# Designing a minibinder against bacterial AP-4-A phosphorylase

The starting design is an 87-residue helical minibinder that lays its second and third helices against a loop-rich face of bacterial AP-4-A phosphorylase.

Target sequence: MTSIKTDKECPFCSIAEDREVICESAGALAIPDHYPISPGHTLIIPRKHIPDYFEFTGAEQQELWQLVNRCKAILTERYHPDGFNVGINVGPAAGQTILHAHIHLIPRYMGDVENPRGGIRHTIPGKGYY

Starting binder: SEMEELLAQAEELYGRVSEFVEAESGEDRARFEKLRAKVESHHKHYGEMAEGAESEEQYQSLADMARRYLKALGEMFEKNRAEAAAQ

This is the structural model for those sequences.
Amino acid sequence: MTSIKTDKECPFCSIAEDREVICESAGALAIPDHYPISPGHTLIIPRKHIPDYFEFTGAEQQELWQLVNRCKAILTERYHPDGFNVGINVGPAAGQTILHAHIHLIPRYMGDVENPRGGIRHTIPGKGYY
Amino acid sequence: SEMEELLAQAEELYGRVSEFVEAESGEDRARFEKLRAKVESHHKHYGEMAEGAESEEQYQSLADMARRYLKALGEMFEKNRAEAAAQ
Repeated sequence: MTSIKTDKECPFCSIAEDREVICESAGALAIPDHYPISPGHTLIIPRKHIPDYFEFTGAEQQELWQLVNRCKAILTERYHPDGFNVGINVGPAAGQTILHAHIHLIPRYMGDVENPRGGIRHTIPGKGYY
Repeated sequence: SEMEELLAQAEELYGRVSEFVEAESGEDRARFEKLRAKVESHHKHYGEMAEGAESEEQYQSLADMARRYLKALGEMFEKNRAEAAAQ
């Protein structure tokens, strides 16, 4: 195993000991979002300190998505959501503020917004409804 | 508070759904059981998130989401009741 690149100032390189870990694998972990937009909003975080998700190898990306699948099952049992949005903010133009890759897994509940049509298209305000 | 009112309404809906869980069988009962789990989840988890809100804006957003979801759960209840009555 190669050493994992870390940064002491990064909140994702060292997860506080009292922080809940929903599930984990050798190279990644899933934790509740500090600023959840819905019940069960979760972050899946590779342990390597690499900002850009697309710089991970295919095998590393596969491990992340396998953990997303496991986490989705746990969240389904715990929260009973009606659906999910899944996304990654890559780069400052996409709103990435913490320069350590992470996948957002966001449970959704019928009626939690007035009109959910468009889904992820709303990441550009005013462009969600076509 | 608004969230306390919403949680009380969720508790009432839970009781109403539970009556149908006890009264129905087969597929109809399964639909009511699934709905009951959603109502219980709403009650528990929106309450917890509201307690952790760090601003009035965050609190109000959570309350709005909770209100809309509770309304949707009530509509699901009415749909399930109508389907059970048609049996």

From binder helix 2, Ala37, Lys38, Ser41 and His45 meet the target between Arg78 and Asp82, while His45, Tyr46 and Met49 gather around target Pro39. From helix 3, Met65, Arg68, Tyr69, Ala72 and Met76 line the target loop from Tyr109 to Val113. All structures and binding effects here are computed predictions, not experimental findings. Each design is made from, and compared with, the best so far, called the reference.

1. Q: What does H45W do in binder helix 2? A: It is predicted to diminish binding. His45 rests against target Pro39 and Tyr79 and hydrogen-bonds to the backbone of target Arg78. With tryptophan, the binder cannot be placed reliably, perhaps because the larger ring does not fit.

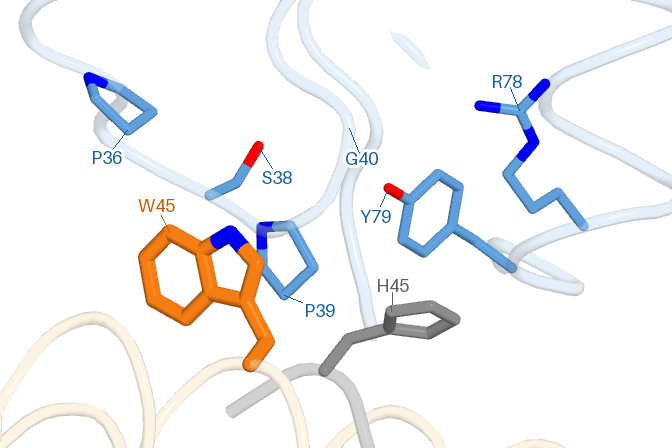
H45W near target Pro39, Arg78 and Tyr79, with the old side chain gray, the new one orange and target residues blue. Only one of the repeated predictions is pictured each time, with dashes for its possible hydrogen bonds; the text follows the consensus of the predictions, so the two can differ.

2. Q: How does H45E fare at the same position? A: It ranks lower than the reference, and its binding geometry is uncertain. Glutamate lacks a ring and cannot ordinarily donate a hydrogen bond, so both results suggest that this site suits histidine's particular size and bonding.

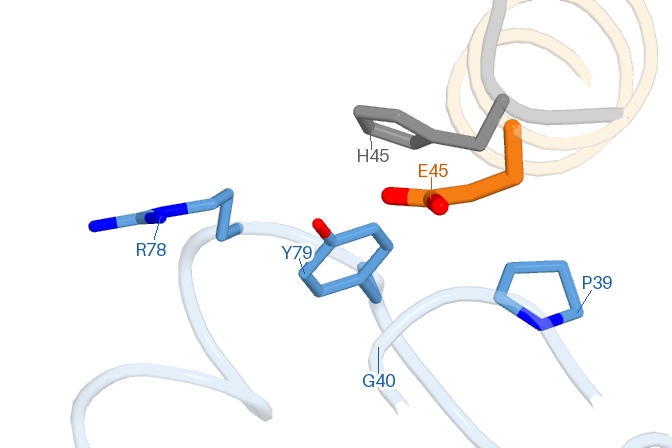
H45E overlaid on the earlier pose, near target Pro39, Arg78 and Tyr79.

3. Q: What follows from M49E/R68D/Y69Q? A: The modelled interaction gets weaker, with no dependable pose. In the reference, Met49 covers target Pro36, Ser38 and Pro39, Arg68 hydrogen-bonds to the backbone of target Gly111 and Asp112, and Tyr69 touches target Tyr109. New negative charges may be unwelcome beside prolines and an acidic loop.

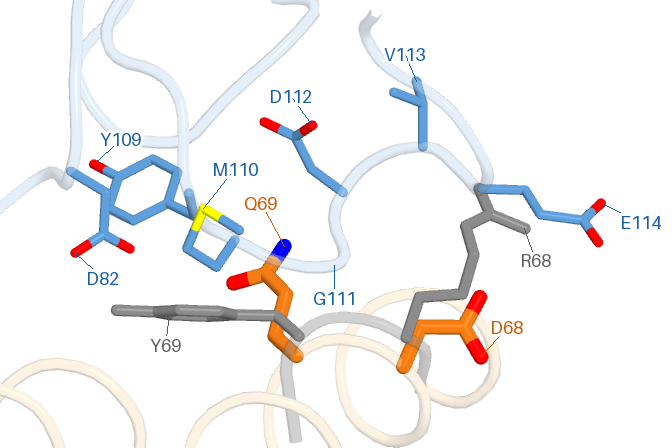
Y69Q and R68D beside target Asp82 and Tyr109 through Glu114.

4. Q: Where does M65F/Y69R/A85R rank? A: Predicted binding is essentially unchanged, so the reference stays. Arg69 adds a salt bridge to target Asp82 and a hydrogen bond to the Met110 backbone, while Arg85 has no lasting contact. Losses may offset these gains: binder positions 49 and 65 leave target Ser38, and Lys38 gives up its backbone bond to target His80.

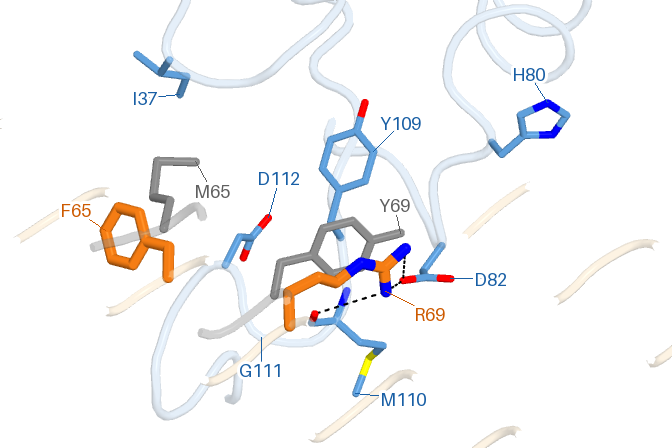
Y69R and M65F among target Asp82, Tyr109, Met110 and Asp112.

5. Q: What is the effect of S41R/R68L? A: Predicted binding is reduced, and the binder's placement becomes unclear. Ser41 normally hydrogen-bonds to the backbone of target Tyr79, where arginine may be too bulky. Leucine cannot reproduce Arg68's side-chain hydrogen bonds. Either substitution could be responsible.

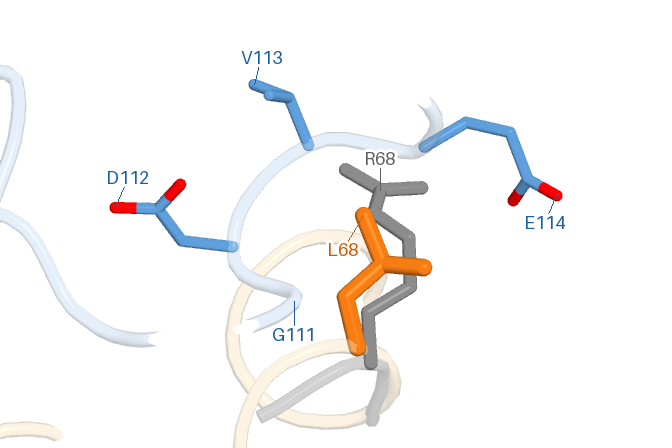
R68L overlaid on the earlier pose, beside target Gly111 through Glu114.

6. Q: What happens with Y46M/S61W? A: The pair is predicted to boost binding greatly, and both substitutions enter the reference. Ser61 has no stable partner, whereas Trp61 lies against target Tyr35 and Pro36 and hydrogen-bonds to their backbone. Position 46 loses target Pro39, and the binder shifts, bringing its Glu54 against target His34. The broad indole plausibly extends the interface, though neither substitution is tested alone.

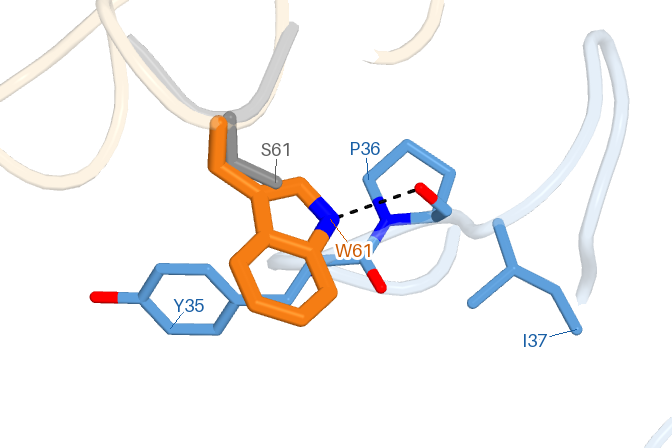
S61W beside target Tyr35, Pro36 and Ile37, with the old binder overlaid on the new pose.

7. Q: How does K38S compare? A: It scores below the reference. Lys38 touches target His80 and forms a salt bridge with Asp82, and serine keeps neither contact. A long, positive side chain appears useful for reaching this carboxylate.

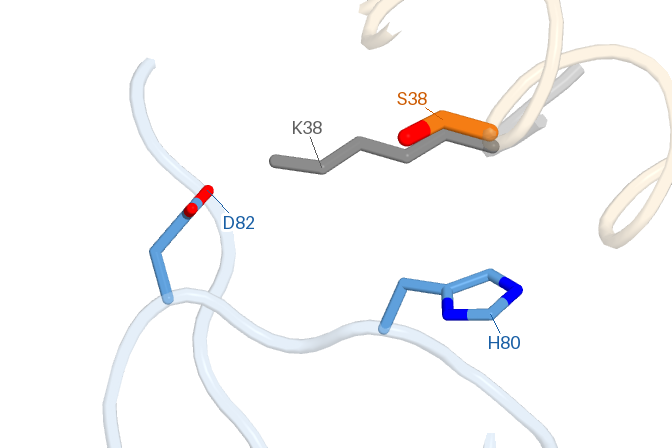
K38S beside target His80 and Asp82.

8. Q: What does H42F change? A: The modelled interaction gets much weaker. His42 only grazes target Pro39, and phenylalanine makes no persistent contact. The binder shifts, and its Glu54 and Gln58 lose interactions with target His34. The local contacts alone do not explain so large a drop.

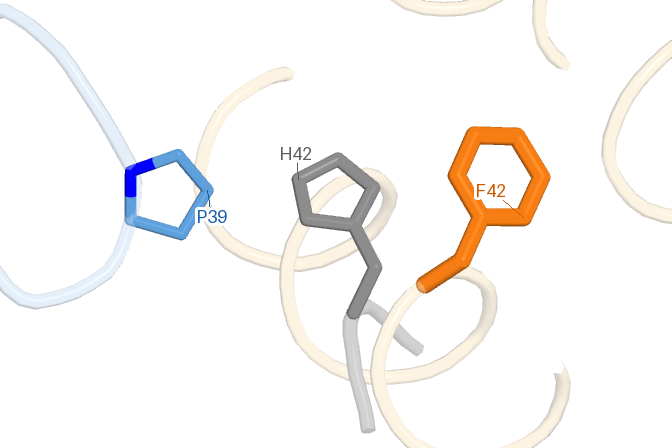
H42F near target Pro39.

9. Q: What comes of W61Y/R68F? A: The design ranks far lower, without a trustworthy pose. Tyrosine may not match the fit of Trp61 against target Tyr35 and Pro36. Arg68 only brushes target Ile37 in this reference, but losing its charge could also matter.

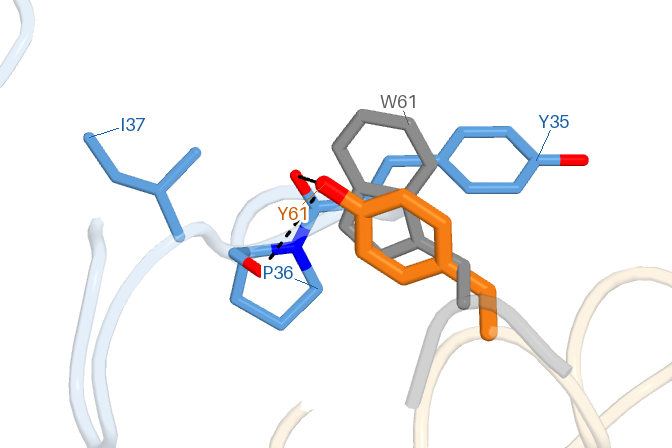
W61Y beside target Tyr35, Pro36 and Ile37.

10. Q: How do the lysines of L62K/A72K perform? A: Predicted binding is sharply reduced, and no clear arrangement emerges. Leu62 rests on target Pro36, and Ala72 lightly touches target Gly111 and Asp112. Long, charged side chains may suit neither the nonpolar contact nor the space around the alanine.

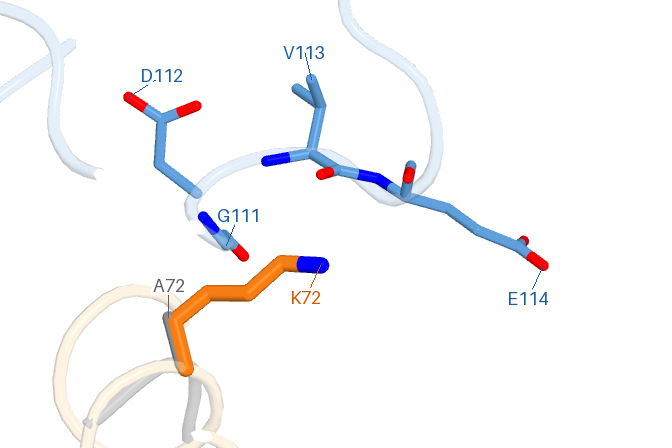
A72K overlaid on the earlier pose, near target Gly111 through Glu114.

11. Q: What about D28S/Q58R/Y69M? A: This design scores above the reference, and all three substitutions carry forward. Arg58 trades glutamine's contacts with target His34 and Tyr35 for a hydrogen bond to the Pro36 backbone. Met69 leaves target Pro39, keeps Tyr109 and adds Gly111 and Asp112, while Ser28 has no regular partner. The binder shifts, restoring the bonds from its Lys38 and Ser41 to the target backbone at His80 and Tyr79. The gain may reflect this overall reseating.

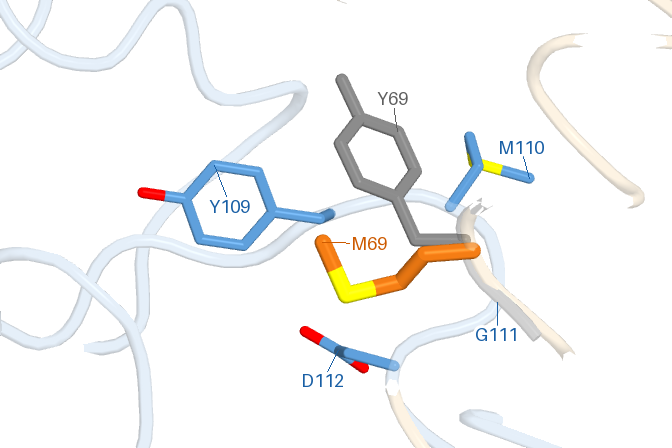
Y69M beside target Tyr109 through Asp112, with the old binder overlaid on the new pose.

12. Q: What does A63V do in binder helix 3? A: Predicted binding is improved, and Val63 joins the reference. Neither alanine nor valine steadily touches the target, so the contacts offer no explanation. The extra nonpolar bulk might improve packing within the binder.

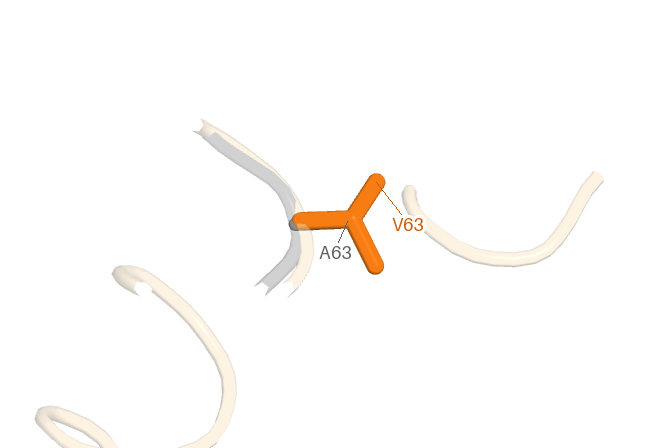
A63V, with no target residue close enough to be drawn.

13. Q: How does M49A/R68V/M69R fare? A: It scores far below the reference and cannot be positioned with confidence. Alanine probably covers less of target Pro36, Ser38 and Pro39 than Met49 does, and valine cannot supply Arg68's bonds to target Gly111 and Asp112. Met69, which lies along that same stretch, is also replaced, so the causes cannot be separated.

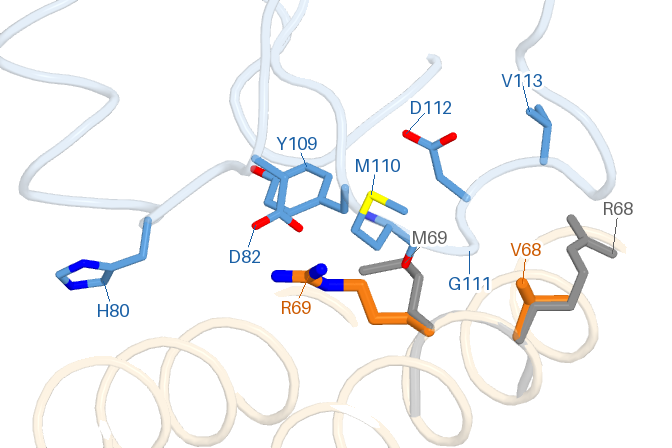
R68V and M69R overlaid on the earlier pose, near target Asp82 and Tyr109 through Val113.

14. Q: Where does E19R/G52E/M65F land? A: It ranks much lower. Binder positions 19 and 52 have no consistent target contact before or after. Phe65 keeps target Asp112 and adds Ser38 and Pro39, but binder His45 and Met46 lose Pro39, and Met49 loses Ser38. The ring may displace these neighbours, although design 4 carries M65F without a net penalty, so context or the other substitutions probably matter.

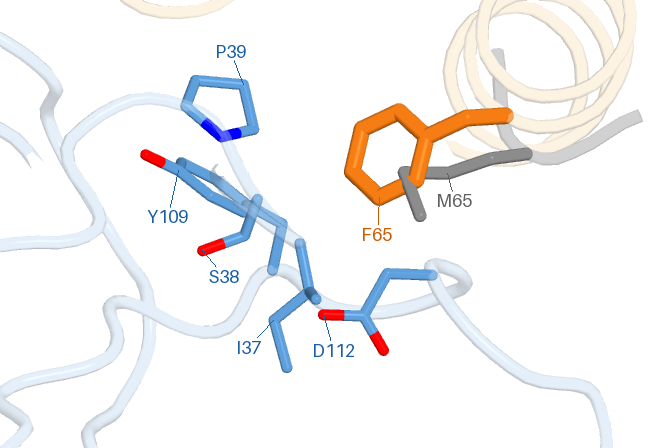
M65F among target Ser38, Pro39, Tyr109 and Asp112.

15. Q: What results from R68M/M69I? A: The pair is predicted to diminish binding greatly, leaving the pose unresolved. Methionine retains much of Arg68's length but lacks the group that bonds to the backbone of target Gly111 and Asp112. Branched isoleucine may also follow that loop less easily than flexible Met69.

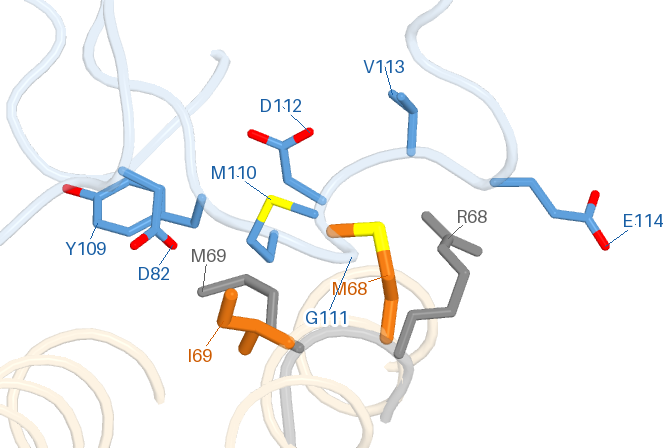
R68M and M69I overlaid on the earlier pose, beside target Tyr109 through Glu114.

16. Q: How does S41Q/M69L/M76D compare? A: The modelled interaction gets far weaker, with no reliable placement. Met76 lies against target Met110, a nonpolar partner poorly suited to aspartate. Enlarging Ser41 beside target Tyr79 and reshaping Met69 beside target Tyr109 may add to the cost.

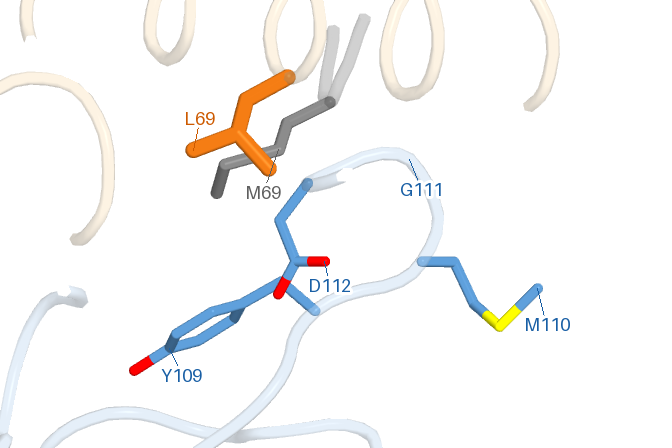
M69L beside target Tyr109 through Asp112.

17. Q: What is the effect of M46I/M65R? A: Predicted binding is greatly reduced. Ile46 retains little of methionine's contact with target Pro39. Arg65 still touches target Asp112 and gains a hydrogen bond to the Ile37 backbone, but it also approaches target Arg108. Repulsion between the positive charges, looser packing or both may outweigh the new bond.

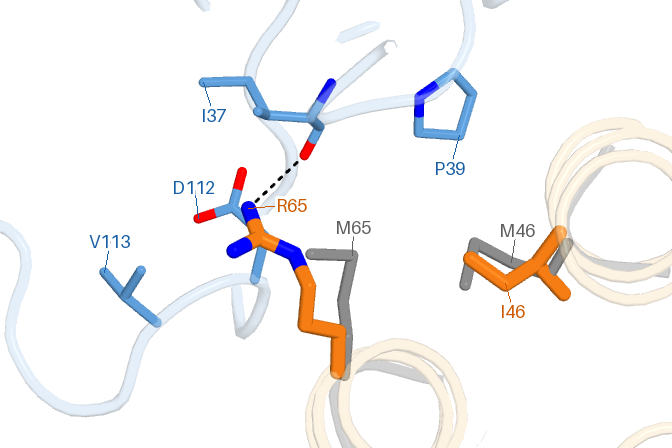
M65R and M46I near target Ile37, Pro39, Asp112 and Val113.

The best overall is design 12, which carries D28S/Y46M/Q58R/S61W/A63V/Y69M. It ranks far higher than the start, and its interface is predicted with confidence.

Final binder: SEMEELLAQAEELYGRVSEFVEAESGESRARFEKLRAKVESHHKHMGEMAEGAESEERYQWLVDMARRMLKALGEMFEKNRAEAAAQ

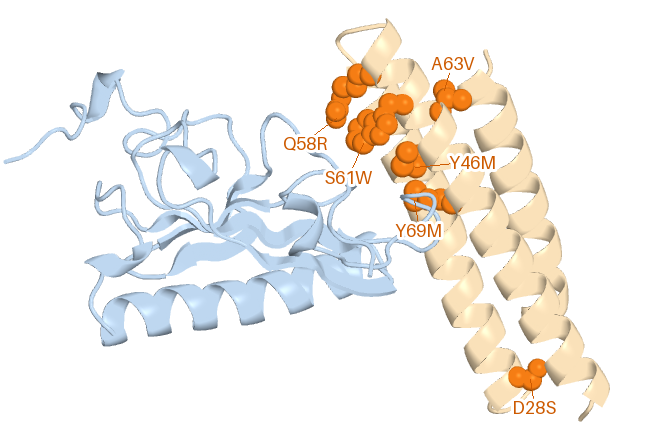
The final complex, with the target pale blue, the binder pale orange and side chains that differ from the start as orange spheres.

Against this target, the predictions favor hydrogen bonds to exposed backbone, surrounded by nonpolar packing. On binder helix 2, that means a long, positive Lys38 for target Asp82, a small, polar Ser41 for target Tyr79, and histidines at 42 and 45, with Met46 and Met49 covering the target's Pro39 region. Single substitutions support the choices at 38, 42 and 45, while the other interface preferences are inferred from combinations.

On helix 3, the favored design places Arg58 at the backbone of target Pro36 and a large aromatic, Trp61, against target Ile37. Arg68 donates hydrogen bonds to target Gly111 and Asp112, and every design that replaces it ranks lower, though always alongside other substitutions. Flexible methionines at 65, 69 and 76 and a small Ala72 line the same target loop, and Val63 appears to help indirectly.

The predictions argue against tryptophan or glutamate at binder position 45, phenylalanine at 42, charges at the nonpolar positions 49, 62, 72 and 76, and a positive residue at 65 near target Arg108.